Engineer: The target is a PadR N-terminal domain-containing transcription regulator from unclassified Chloroflexota.

Target sequence: MEPFVMVLLAGGATHGYAIVGELAQLGITNGAVDVGQVYRTLRDLEEAGLVRSSWTTGTGPARRDYELTDGGHAALDEWGAVMKERARLVAEFEARYLEVVAVRRRQAT

Starting minibinder: DIFEELVEQGKEAAEQGDFEGLFNAFEQFEFEAEQEGKEEDEEVKEKMRELMEMLDKLRKKQFEAEAEQ

Predicted structure:
Amino acid sequence: MEPFVMVLLAGGATHGYAIVGELAQLGITNGAVDVGQVYRTLRDLEEAGLVRSSWTTGTGPARRDYELTDGGHAALDEWGAVMKERARLVAEFEARYLEVVAVRRRQAT
Amino acid sequence: DIFEELVEQGKEAAEQGDFEGLFNAFEQFEFEAEQEGKEEDEEVKEKMRELMEMLDKLRKKQFEAEAEQ
């Protein structure tokens, strides 16, 4: 969850409600997005110095805004490298699986 | 008491299926707790936990309704 929360913050998500909505759209969970887990993730990131927050008040309900710190951007870059390698491995698996399917189709005809 | 009012506001939003309204109540509650220095008050913490449980329940309910079509 942490790398996805961080990349969403870097991409323009600024508050908890937006993050919950964007995580739901990504479908990274097999069920409903756990709002408590998102809240704990943001708190943990802030305690680690990777995220900072401030309150926006005035014209409506108070809203906590988040942004990545410099350390948060550096940590996200490390996750980017990890995710790039994972994507390569997924593509490799898919290529091999498609070959299995192709062999099965030829044997079925 | 502002904290009780916000819990009631959250309950009303939850009854109406208003996830955004419930989330707003939760964030306002957190803000008020910070402004008054009451983050460690056990009654405040319990009410905040109650609001979070309502958020999770409402989100799960709406997800399940969408899955049934």

Analyst: All structures and binding effects here are computed, not measured.

Engineer: The first trial is N24Y+F26W+E30M. The binder's N24 touches target P61 and its F26 touches target Y39, while its E30 hydrogen-bonds to Y39, contacts W55 and pairs with R64. What happens?

Analyst: The binder is less likely to bind, by the model. The new side chains keep the packing, but methionine cannot reproduce E30's hydrogen bond or salt bridge. That may be the cost, though the swaps cannot be judged separately.

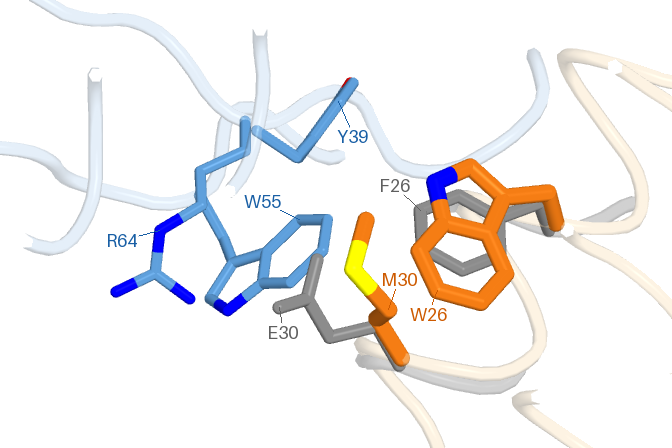
E30M and F26W near target Y39, W55 and R64, with old side chains gray, new ones orange and target residues blue. Each close-up shows one of several predicted models, with close polar atoms joined by dashes; a bond that most other predictions lack is treated as absent in the text.

Engineer: What about N24S+Q28Y? Binder N24 rests against target P61, and binder Q28 hydrogen-bonds to the target's A62 backbone.

Analyst: That pair is predicted to be damaging, so the starting design remains the parent sequence. The serine hydrogen-bonds to target R63 and the tyrosine meets target W55. Hydrogen bonds to the target's A62 and R64 backbone disappear, perhaps outweighing those gains.

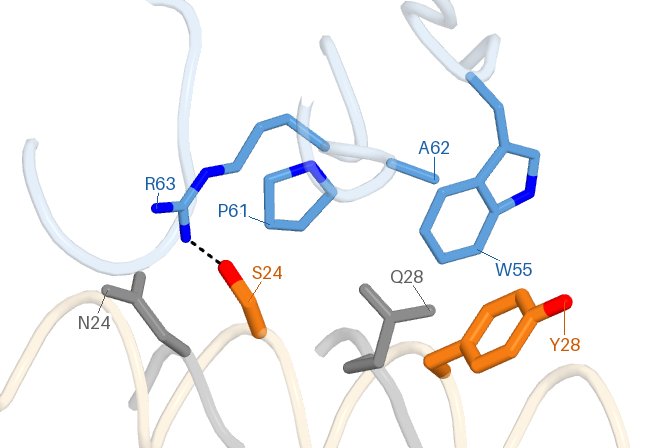
N24S and Q28Y beside target W55, P61, A62 and R63.

Engineer: Next is N24S+R59N+F63Y. The old residues touch target P61, V35 and the G31–A32 loop, respectively.

Analyst: This is predicted to be advantageous and becomes the parent sequence. Each position keeps its partners, binder N59 adds a hydrogen bond to the target's V33 backbone, and binder M48 reaches target Y39. A short amide may suit that loop backbone, but no swap earns the credit alone.

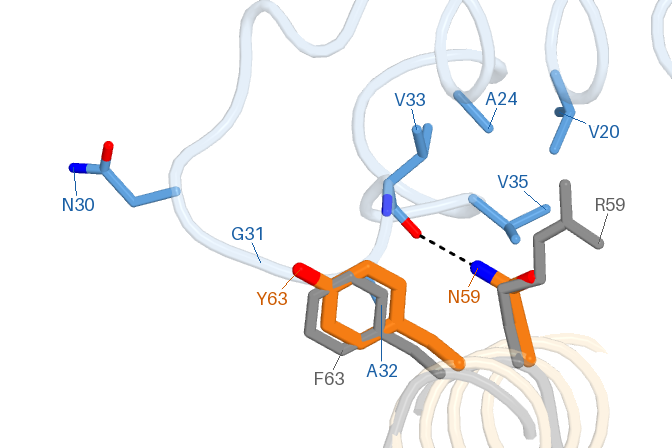
R59N and F63Y with target G31, A32, V33 and V35.

Engineer: How does E34L+Y63H fare? Binder E34 hydrogen-bonds to target W55 and pairs with R64, while binder Y63 covers target G31 and A32.

Analyst: By the model, binding becomes less likely. The leucine still touches W55 and the histidine still meets the loop. Losing glutamate's polar bonds, shrinking the ring at position 63, or both could be responsible.

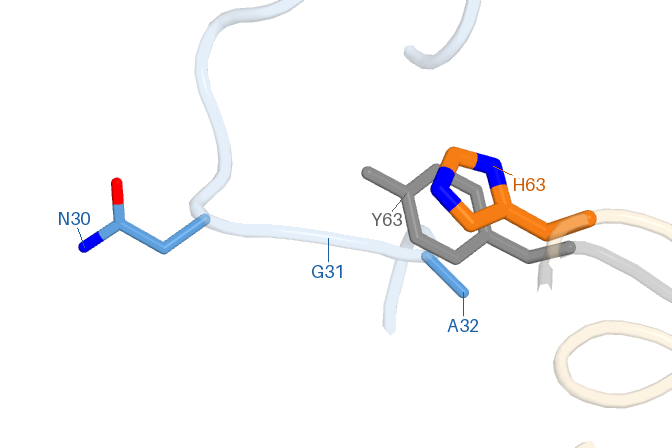
Y63H beside target N30, G31 and A32.

Engineer: And E20P+F31Y+L55F? Binder E20 lies against target Y17, binder F31 against target W55, T57 and A62, and binder L55 against target V35.

Analyst: These are predicted to be severely damaging. The swapped positions keep their partners, but binder M52 loses contact with V35 and binder D56 loses its hydrogen bond to that residue's backbone. Possibly the bulkier phenylalanine displaces its neighbours on the binder's third helix.

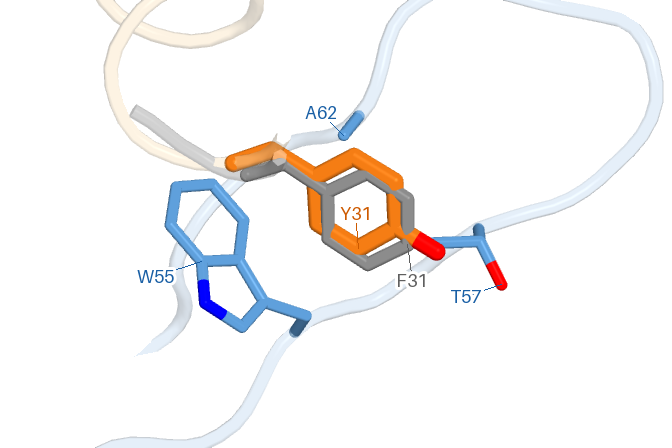
F31Y with target W55, T57 and A62.

Engineer: Take E20P+Q28Y. The glutamate touches target Y17, and the glutamine bonds to the target's A62 backbone.

Analyst: The model makes this version more likely to bind, and both swaps join the parent sequence. Proline stays against Y17 while its backbone accepts a hydrogen bond from target R63. Tyrosine meets target W55, and binder F23 gains target V35 and Y39, suggesting that the second helix settles differently. Both swaps appeared in losing trials, so the accompanying changes seem to matter.

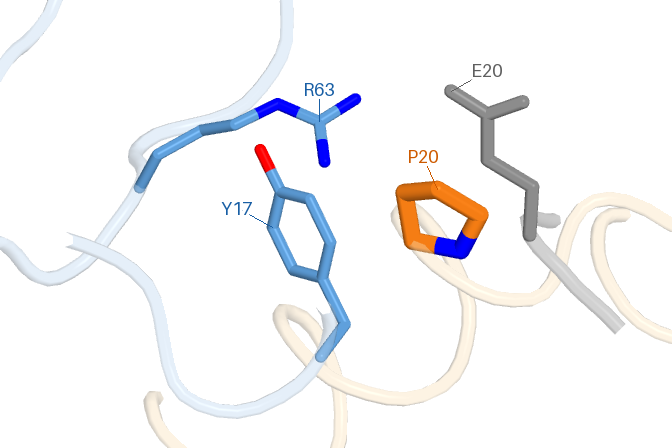
E20P near target Y17 and R63.

Engineer: What does F26I+M52G+Y63D do? On the target, the phenylalanine contacts Y39, the methionine V35 and G36, and the tyrosine G31 and A32.

Analyst: It leaves the binder far less likely to bind, by the model. No reliable placement emerges, so the new contacts are unknown. All three swaps remove nonpolar surface, and glycine tends to weaken a helix, either of which could contribute.

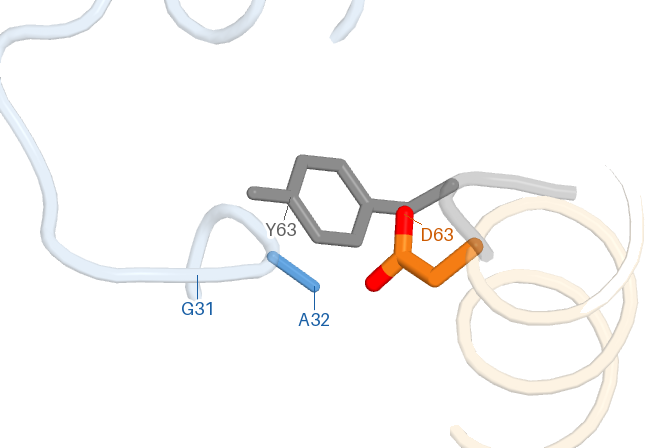
Y63D laid onto the parent sequence's pose, near target G31 and A32.

Engineer: Now F19W+E34Y+N59I. Binder F19 sits among target Y17, V20 and V35. Binder E34 currently pairs with target R43, and binder N59 bonds to the target's V33 backbone and touches V35.

Analyst: Heavy damage is predicted, and the complex is too uncertain to read. Tryptophan may be too large for its site, while the other swaps remove a charge and a hydrogen-bonding amide.

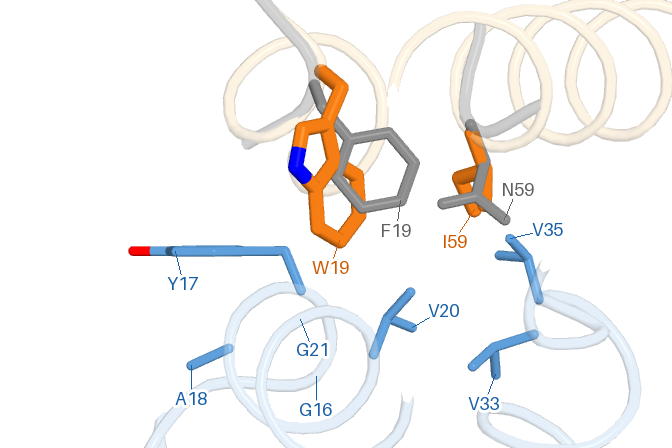
N59I and F19W overlaid on the parent sequence's pose, with target Y17, V20, V33 and V35.

Engineer: What of P20E+F31H+Y63A? The proline contacts target Y17 and R63, the phenylalanine target W55, and the tyrosine target G31 and A32.

Analyst: The set is predicted to be damaging. Glutamate gains a hydrogen bond to Y17 and a salt bridge to R63, and histidine stays against W55, but alanine only grazes A32. The new polar bonds may not repay the lost packing.

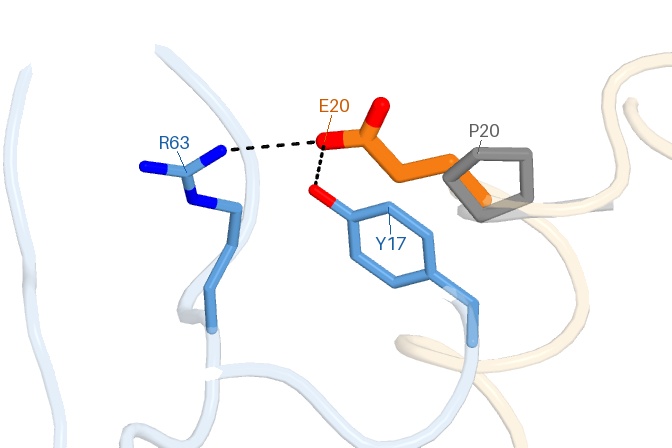
P20E beside target Y17 and R63.

Engineer: Next comes G21D+A25I+D56Q. Binder G21 just brushes target R63, and neither A25 nor D56 has a consistent target partner in the parent sequence.

Analyst: Together they are predicted to be advantageous, and all are carried forward. The new aspartate pairs with R63 and, like the isoleucine, touches target P61. The glutamine hydrogen-bonds to target D34 and the V35 backbone. Putting idle positions to use probably helps, as may removing a negative charge near the acidic D34.

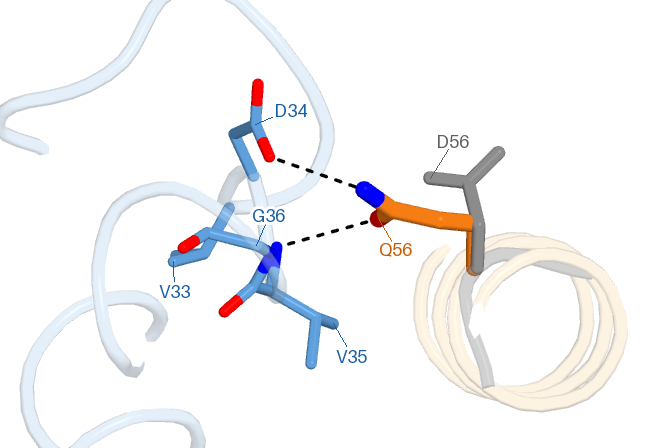
D56Q with target V33, D34, V35 and G36.

Engineer: How about P20K+S24D+E30D? Binder P20 touches target Y17, and both its backbone and binder S24 hydrogen-bond to target R63. Binder E30 now bonds to target Y39, R40 and R43.

Analyst: Binding is less likely, by the model. Those hydrogen bonds to R63 vanish, as does its salt bridge with binder D21. Aspartate at 30 keeps Y39 but neither arginine, suggesting that reach matters as well as charge.

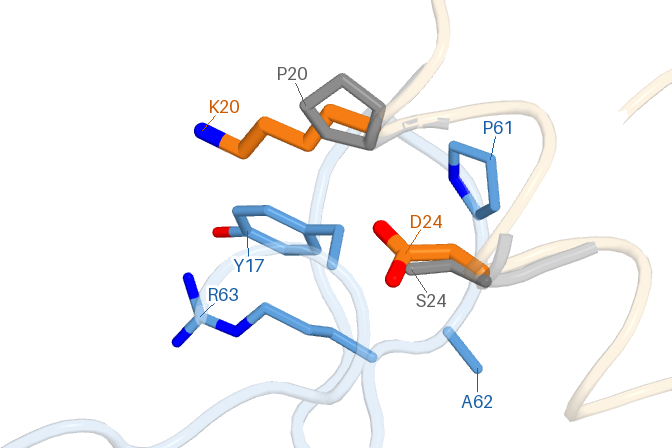
S24D and P20K near target Y17, P61, A62 and R63.

Engineer: In E36K+K38L, the old residues sit in the binder's second helix and the following loop, without lasting target contact. What is the result?

Analyst: The model finds this binder much less likely to bind and cannot place it with confidence. Interface contacts do not explain that. The swaps might disturb the binder's fold or charge distribution.

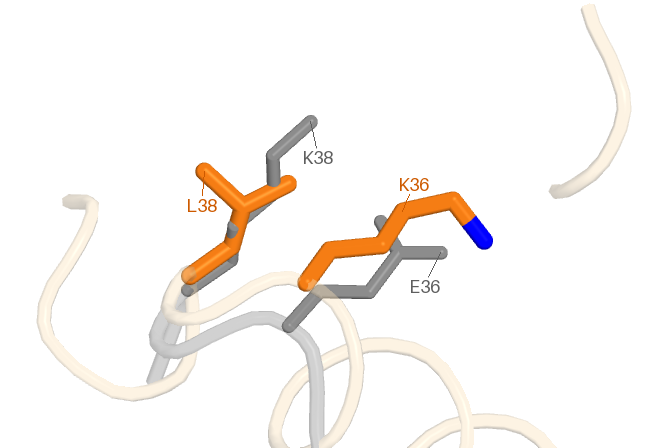
E36K and K38L laid onto the parent sequence's pose, with no target residue close enough to draw.

Engineer: And E27R+E30D+F31L? Binder E27 touches target Y39 and R64 and hydrogen-bonds to Y66. Binder E30 holds target Y39, R40 and R43, and binder F31 leans on target W55.

Analyst: This trial is predicted to be strongly damaging, with no dependable bound structure. An added arginine could be repelled by this arginine-rich surface, though the shorter acid and missing ring may also count.

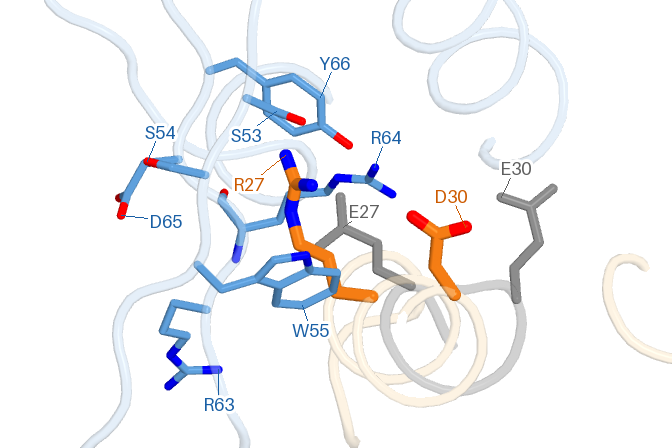
E30D and E27R overlaid on the parent sequence's pose, near target W55, R63, R64 and Y66.

Engineer: Consider E30Y+Y63L. The glutamate bonds to target Y39, R40 and R43, and the tyrosine at 63 spans target G31 and A32.

Analyst: By the model, that variant is far less likely to bind. Position 30 still touches Y39 but loses its hydrogen bond and salt bridges, and leucine reaches only A32. Extra bulk seems a poor substitute for the acid, although reduced loop coverage may share the blame.

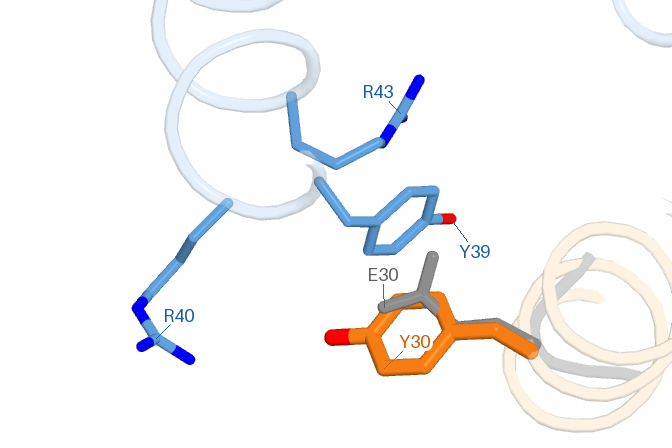
E30Y beside target Y39, R40 and R43.

Engineer: What happens with F23Y+Y28K? Binder F23 nestles among target G16, Y17, V35 and Y39, and binder Y28 lies against target W55.

Analyst: The pair is predicted to be highly damaging. The new tyrosine keeps only G16 and Y17, while lysine leaves W55 and skims target A62. Binder P20 and D21 also lose their bonds to target R63. A hydroxyl may fit poorly in that largely nonpolar site, and lysine offers W55 no ring.

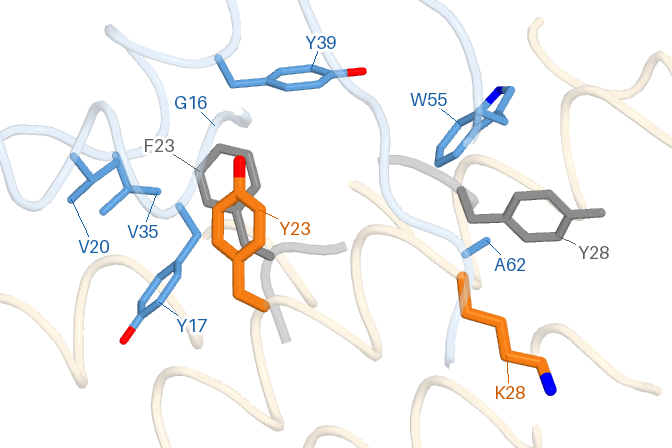
F23Y and Y28K with target G16, Y17, V35, Y39, W55 and A62.

Engineer: How does S24E+K60Y+Y63H do? The serine hydrogen-bonds to target R63, the lysine scarcely reaches target A32, and the tyrosine covers target G31 and A32.

Analyst: Binding becomes much less likely, by the model. Positions 60 and 63 both contact the loop. Glutamate touches target Y17 and R63, but the bonds from binder positions 20, 21 and 24 to R63 are gone. The longer side chain may crowd that network despite its complementary charge.

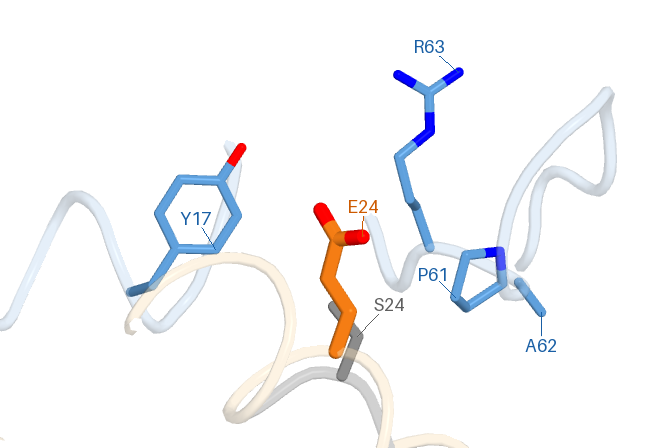
S24E near target Y17, P61, A62 and R63.

Engineer: Which design comes out best overall?

Analyst: The one carrying E20P+G21D+N24S+A25I+Q28Y+D56Q+R59N+F63Y. By the model, it is far more likely to bind than the starting design, and its interface is predicted with confidence.

Final sequence: DIFEELVEQGKEAAEQGDFPDLFSIFEYFEFEAEQEGKEEDEEVKEKMRELMEMLQKLNKKQYEAEAEQ

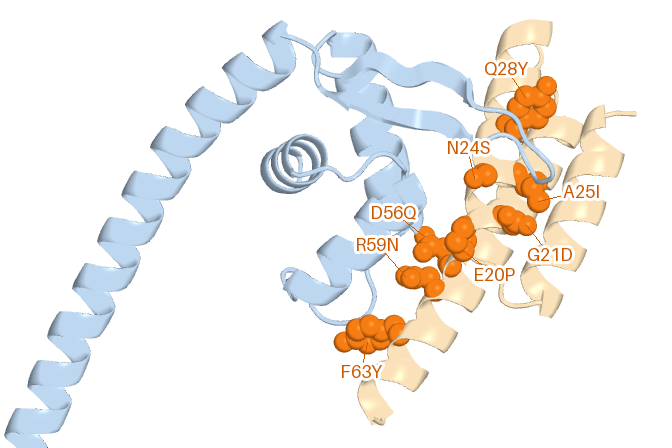
The final complex, with the target pale blue, the binder pale orange and side chains that differ from the start as orange spheres.

Engineer: What does this target want from a binder?

Analyst: The predictions favor an aromatic face on the binder's second helix, with F19, F23 and F26 against the target's Y17, V35 and Y39 patch, and binder Y28 and F31 against target W55. They favor glutamates at binder 27 and 30, the first reaching target Y66 and the second R40 and R43. Around target P61 and R63, they favor proline at 20, an acid at 21, a small hydroxyl at 24 and a nonpolar side chain at 25.

On the third helix, they favor binder M52 and L55 against target V35, neutral amides at 56 and 59 for target D34 and the nearby backbone, and a large ring at 63 over target G31 and A32.

They disfavor shortening or neutralizing binder E30, positive charge at 27 or 28, extra bulk at 19, 23, 24 or 55, and smaller residues at 63. Even swaps outside the interface, at 36 and 38, can be costly. Because every trial combines swaps, each single-position preference remains an inference.